# A nanobody against an MmcQ/YjbR family protein

The surface this nanobody covers is a patch of helices and adjoining loops, where acidic and polar side chains lie among a few hydrophobic ones. It belongs to an MmcQ/YjbR family DNA-binding protein from Lactobacillaceae.

Target sequence: MDLKRQELIQFILDRTNTTESYPFNNPSRKQTILWTIMKQVSSGKMMAMIFERDDKLLLNLKLKPEHVDQMKHVDGVTSGFHMNKKYWLTIDIQDTDVTQIELENMIIESDSLTKR

Starting nanobody: EVQLVESGGGLVQPGGSLRLSCAASGVTFSDNRMGWFRQAPGKGREFVATHLRTEDRNRTNYADSVKGRFTISRDNAGNSVYLQMNSLRAEDTAVYYCLFMPPDYSSSSGSYGYWGQGTQVTVSS

Folding the sequences together gives this model.
Amino acid sequence: MDLKRQELIQFILDRTNTTESYPFNNPSRKQTILWTIMKQVSSGKMMAMIFERDDKLLLNLKLKPEHVDQMKHVDGVTSGFHMNKKYWLTIDIQDTDVTQIELENMIIESDSLTKR
Amino acid sequence: EVQLVESGGGLVQPGGSLRLSCAASGVTFSDNRMGWFRQAPGKGREFVATHLRTEDRNRTNYADSVKGRFTISRDNAGNSVYLQMNSLRAEDTAVYYCLFMPPDYSSSSGSYGYWGQGTQVTVSS
Repeated sequence: MDLKRQELIQFILDRTNTTESYPFNNPSRKQTILWTIMKQVSSGKMMAMIFERDDKLLLNLKLKPEHVDQMKHVDGVTSGFHMNKKYWLTIDIQDTDVTQIELENMIIESDSLTKR
Repeated sequence: EVQLVESGGGLVQPGGSLRLSCAASGVTFSDNRMGWFRQAPGKGREFVATHLRTEDRNRTNYADSVKGRFTISRDNAGNSVYLQMNSLRAEDTAVYYCLFMPPDYSSSSGSYGYWGQGTQVTVSS
């Protein structure tokens, strides 16, 4: 998908009840990865993580285990980076066979699962 | 209502070939993802292959254990997806399930795709 970082953030904001946050990025410390954390408004739980690594724009999302199993072998999808791999996937947004409709469904699911 | 029916399984010797078919009803194949998974006795369900077809894409993915031996294909006009299995091995013995993933499924239904009933493949001397 042809989404830059800010467009991806906005794509999530437009479809969910979440906030953009930067809890791991202290300006007084050097960081190797800039993390954007999308938090569900009602629960405060993390539903998406946006980061860049190896010149890739990456997105972590939470899914039901069956959906993780169905999607984790799609090109540009791997098990969740730094997350419980039963429930999380990592998507290489700009180089993946995930369709836009599939991405929308996964974002909505991650938002729903984190409401509690 | 969506129904998927697998066929073409059976008993085959090592090195043999089988062609699995999955016929779908209650849907029209379009820009969607199809797949094959398998389950051996006492084991969890295992990914075998997927096929994504869109107007601009025709993508396949395979489990490492089947690459070069298995080929997924589809016939949208016939509402069918296939798995050609060559050079079969004892470890390929499993029930094979077809998966249909429509783009507009609902998470409230508890399903993110539709599964067939499965077809048994047994590879034995």

All structures and substitution effects described here are computed, not measured. Numbering is sequential along each chain and follows no antibody scheme.

The patch comprises two stretches of the target, K64 to D75 and T96 to E109. The binder's CDR1 and CDR2 loops gather around target D97, its framework meets E66, H73 and D75, and CDR3 spans both stretches. Each step modifies the best design so far, called the parent.

## Step 1: Y105Q

Binder Y105, in CDR3, rests against target N105. With glutamine in its place, the binder is predicted to hold the target about as before. Q105 only grazes N105, suggesting that the ring contributes little in this parent, which is retained.

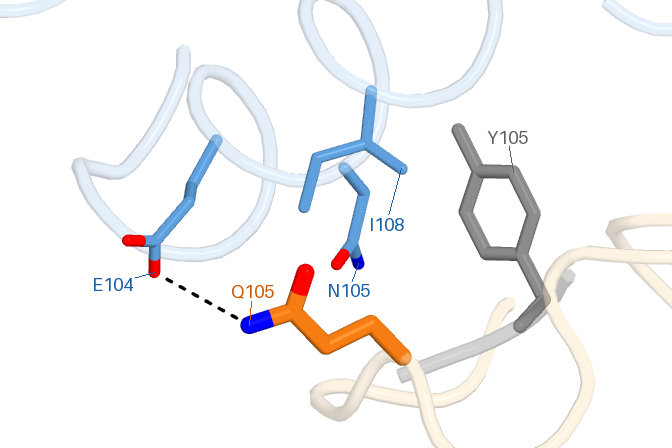
Y105Q near target E104, N105 and I108 (blue), with the old side chain (gray) overlaid on the pose of the new one (orange). The close-ups each come from a single predicted structure, whose polar contacts are dashed; the text goes by what most predictions agree on, which may be fewer bonds.

## Step 2: R33K/Y112M

Binder R33, in CDR1, touches target V74, hydrogen-bonds to the D97 backbone and forms a salt bridge with E102. Y112, in CDR3, lies against target H67 and E109. The model estimates that R33K/Y112M greatly diminishes binding, and the pair is discarded. The variant cannot be placed reliably on the target. Losing either the guanidinium group or the aromatic ring could be responsible.

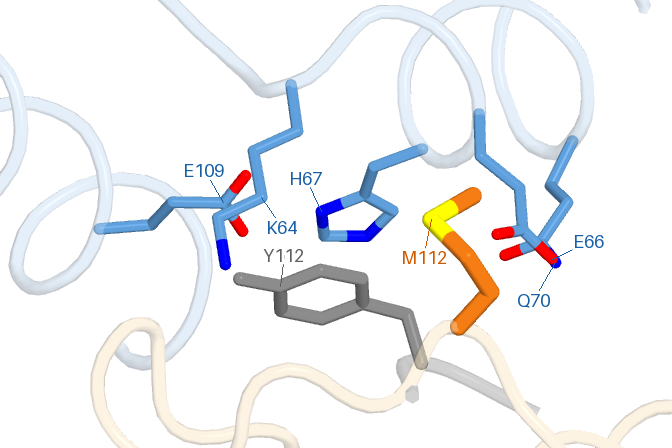
Y112M overlaid on the parent's pose, with target K64, E66, H67, Q70 and E109.

## Step 3: S107G

S107 of CDR3 only brushes target K64. S107G appears inconsequential for predicted binding, and the parent stands. Glycine makes no persistent contact, but the serine probably had little to lose.

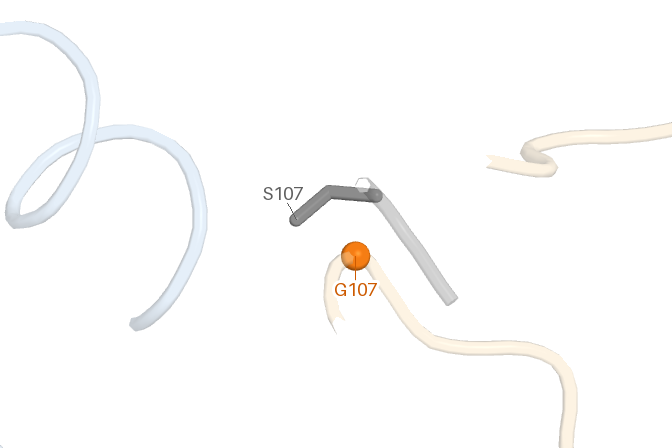
S107G, with no target residue near enough to be drawn.

## Step 4: L52F

L52 of CDR2 sits against the target loop residues D97 and T99. The prediction marks L52F as probably a better binder, and it becomes the parent.

Phenylalanine covers the same residues. Elsewhere, binder F37 gains contact with target Q70 and binder Y112 hydrogen-bonds to E109, while binder Y105 leaves N105. The benefit may therefore come from how this particular binder settles as a whole.

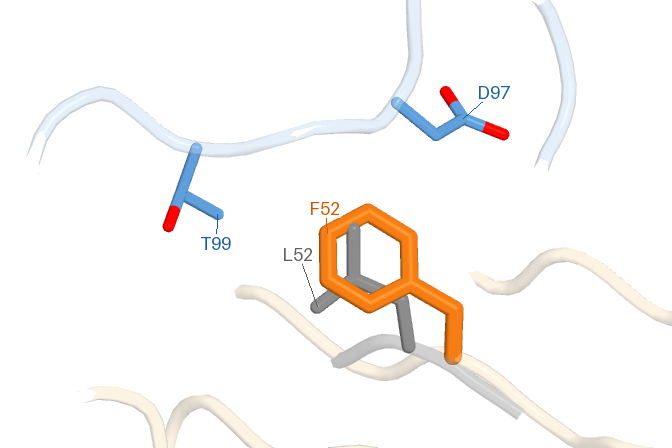
L52F beside target D97 and T99.

## Step 5: F52V

Valine replaces the binder's new phenylalanine, which lies on target D97 and T99. Once this substitution is made, the binder is expected to bind far more loosely, so F52 stays. No dependable bound arrangement emerges. The short, branched valine may fail to reach a surface that both leucine and phenylalanine cover.

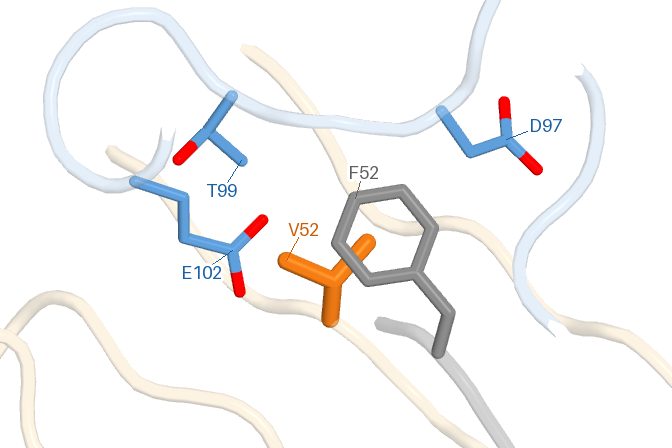
F52V with target D97, T99 and E102.

## Step 6: F52K

The same ring over target D97 and T99 is exchanged for lysine. The model estimates a large drop in binding, and the parent is kept. The variant's placement on the target is uncertain. Although acidic residues are close by, a positive charge apparently cannot replace hydrophobic bulk here.

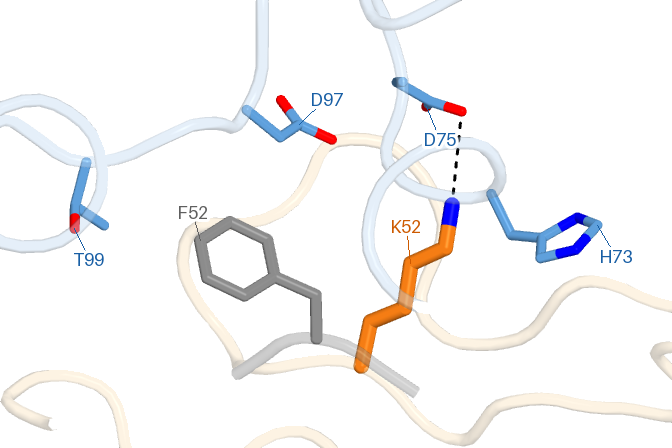
F52K with target H73, D75, D97 and T99.

## Step 7: L99T

Binder L99, at the start of CDR3, leans on target Q70. L99T appears detrimental to modelled binding and is dropped. Threonine scarcely reaches Q70, and a hydrogen bond from binder Y105 to target H67 disappears. The longer nonpolar leucine probably fills this space better.

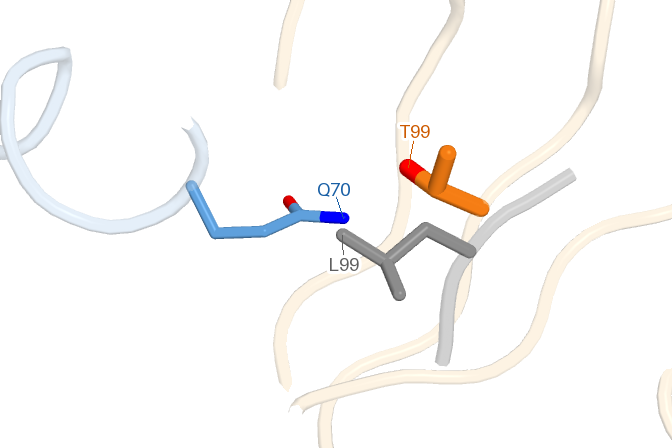
L99T beside target Q70.

## Step 8: R59H

R59 of CDR2 lies against target D75 and D97 and forms salt bridges with both. R59H is computed to be a better binder and is carried forward.

Histidine hydrogen-bonds to both aspartates and stays against D97, while binder W115 loses its hydrogen bond to target E66. Salt bridges thus seem dispensable here, though the contacts do not explain the improvement.

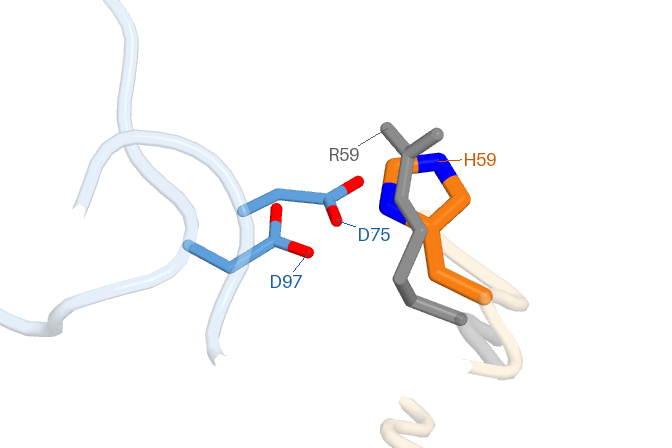
R59H with target D75 and D97.

## Step 9: H59R/P103L

Binder H59, hydrogen-bonded to target D75 and D97, reverts to arginine. At the same time, leucine replaces P103 of CDR3, which only skims target T99, I101 and E102. With both in place, the binder is predicted to bind more tightly, and it becomes the parent.

R59 recovers its salt bridges, and L103 settles against target E102. Binder M101 gains contact with M71, and binder D104 meets I101 and hydrogen-bonds to N105. In exchange, binder Y105 leaves E102, and Y112 loses hydrogen bonds to target Q70 and E109.

This variant differs from the step 4 design only by P103L, which points to leucine as the source of the gain. It offers more packing surface, and removing proline's backbone constraint may let neighbouring residues approach the helix.

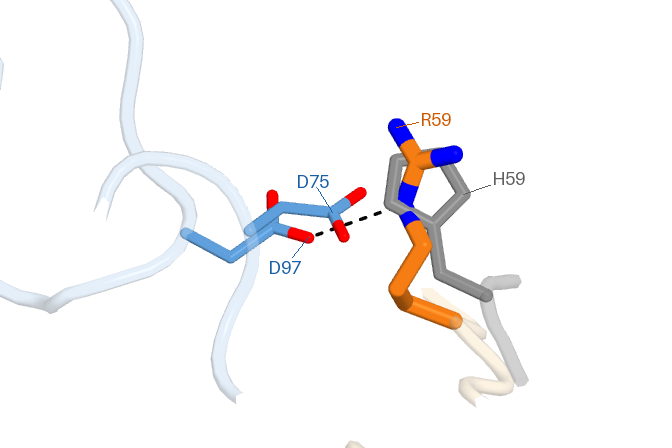
H59R with target D75 and D97.

## Step 10: Y112I

Binder Y112 now spreads across target K64, E66, H67 and Q70. By the model's estimate, Y112I weakens binding, so tyrosine stays. Isoleucine retains only H67, and hydrogen bonds from binder D104 to N105 and binder Y105 to E109 are lost. A compact aliphatic group seems unable to cover this broad site.

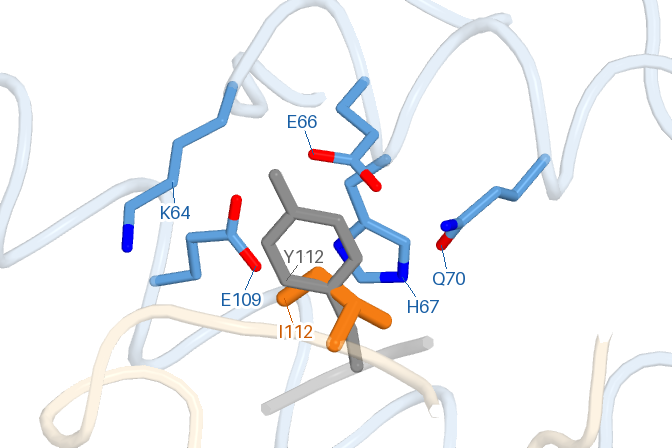
Y112I among target K64, E66, H67, Q70 and E109.

## Step 11: M101Y

M101 of CDR3 nestles against target Q70 and M71. M101Y appears severely detrimental to predicted binding and is set aside.

Tyrosine keeps M71 and adds a hydrogen bond to H67, but gives up Q70. Binder D104 also loses target I101 and N105, and binder Y105 loses H67. The rigid ring probably displaces the loop where flexible methionine fits, at a cost the new hydrogen bond cannot repay.

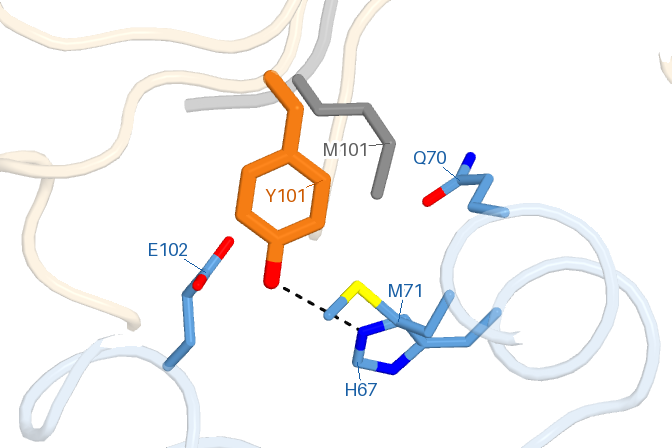
M101Y with target H67, Q70, M71 and E102.

## Step 12: D104L

D104 of CDR3 contacts target I101 and hydrogen-bonds to N105. The prediction marks D104L as a much poorer binder, and aspartate is retained. Leucine, similar in shape, still touches I101 but cannot accept a hydrogen bond from the N105 amide. That polar interaction is the likely difference.

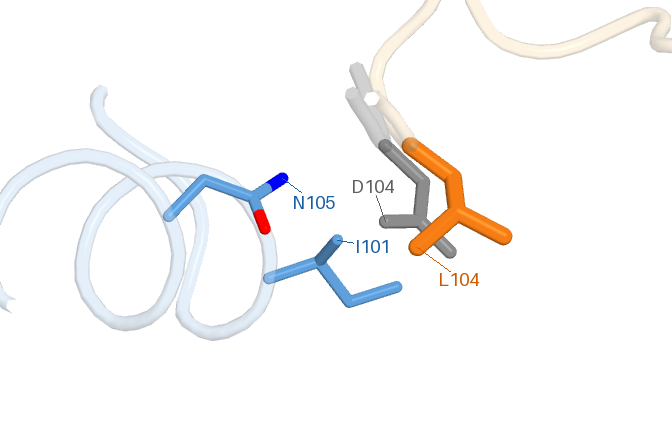
D104L beside target I101 and N105.

## Step 13: F52L

Binder F52, still against target D97 and T99, returns to leucine. Once the reversion is made, the binder is expected to bind more tightly, and this variant becomes the parent.

Leucine keeps both contacts. Binder N61 trades its hydrogen bond to target D75 for one to the H73 backbone, and binder F37 meets H73. In CDR3, the S106 backbone bonds to target N105, while S107 leaves E109.

The preference of step 4 is reversed, and the only difference in background is P103L. The altered CDR3 may seat the binder in a way that suits the smaller of these hydrophobic side chains.

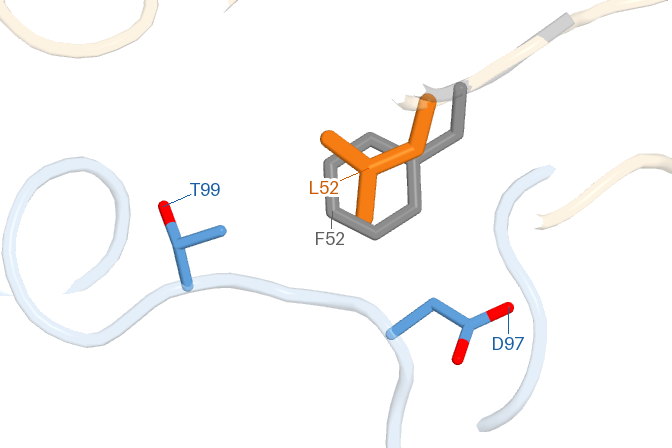
F52L beside target D97 and T99.

## Step 14: Y112W

In this parent, binder Y112 covers target K64, H67 and Q70. The model estimates that Y112W reduces binding, and it is not adopted. Tryptophan keeps K64 and H67 but loses Q70, as isoleucine does, and the binder's S106 backbone no longer bonds to N105. Tyrosine's shape seems to matter more than bulk or aromaticity alone.

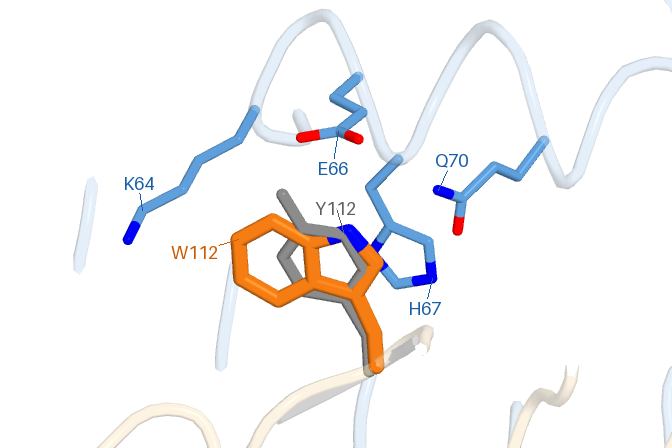
Y112W among target K64, E66, H67 and Q70.

## Step 15: D104G

Glycine removes the side chain of binder D104, which touches target I101 and bonds to N105. D104G appears highly detrimental to computed binding, and the parent stands.

G104 hardly reaches either residue. Binder Y105 loses its contact with target H67 and its hydrogen bonds to the N105 and M106 backbones, although binder N61 regains D75. Together with D104L, this suggests that aspartate helps anchor CDR3 through its polar tip.

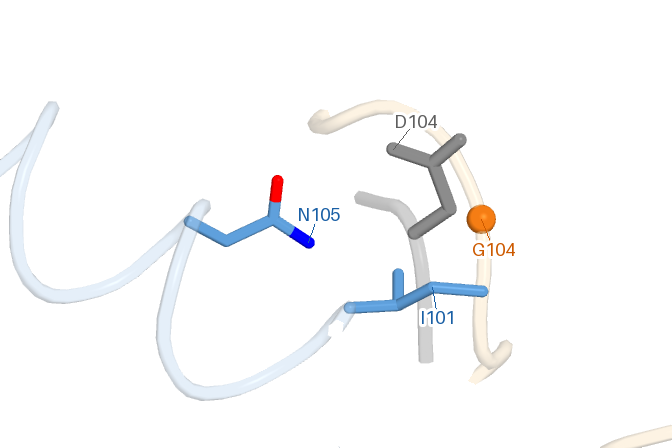
D104G beside target I101 and N105.

## The resulting design

The best design is the one from step 13: EVQLVESGGGLVQPGGSLRLSCAASGVTFSDNRMGWFRQAPGKGREFVATHLRTEDRNRTNYADSVKGRFTISRDNAGNSVYLQMNSLRAEDTAVYYCLFMPLDYSSSSGSYGYWGQGTQVTVSS

Its interface is modelled with confidence, and it is predicted to bind far better than the starting nanobody. Because positions 52 and 59 return to their original residues, P103L is the only net substitution.

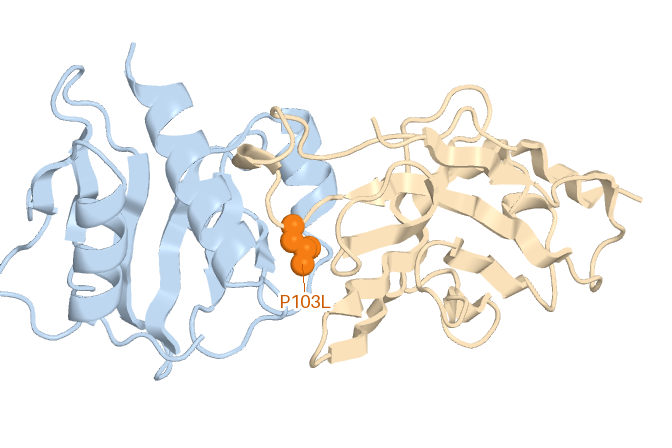
The final complex, with the target pale blue, the binder pale orange and the P103L side chain as orange spheres.

## What this target wants from a binder

The predictions favor a CDR3 fitted closely to the target's helices. Binder L99 and M101 supply nonpolar side chains around target Q70 and M71, leucine rather than proline at 103 reaches E102, and D104 offers a hydrogen-bond acceptor to N105. Tyrosine at 112 spans target K64, H67 and Q70. Binder Y105 and S106 also engage the helix around N105, so the early tolerance of Y105Q may not carry over.

Along the target's loops, the favored arrangement has leucine or phenylalanine at binder position 52, with leucine preferred alongside L103. Position 59 needs to engage both D75 and D97, as arginine and histidine do. Binder R33 pairs with E102, though its contribution is not isolated. In the framework, F37, F47 and N61 meet target H73, and W115 meets E66 and Q70.

The predictions disfavor valine or lysine at 52, threonine at 99, tyrosine at 101, leucine or glycine at 104, isoleucine or tryptophan at 112, and the R33K/Y112M pair. They also favor revisiting earlier choices after a loop changes, since the best side chain at one position can depend on another.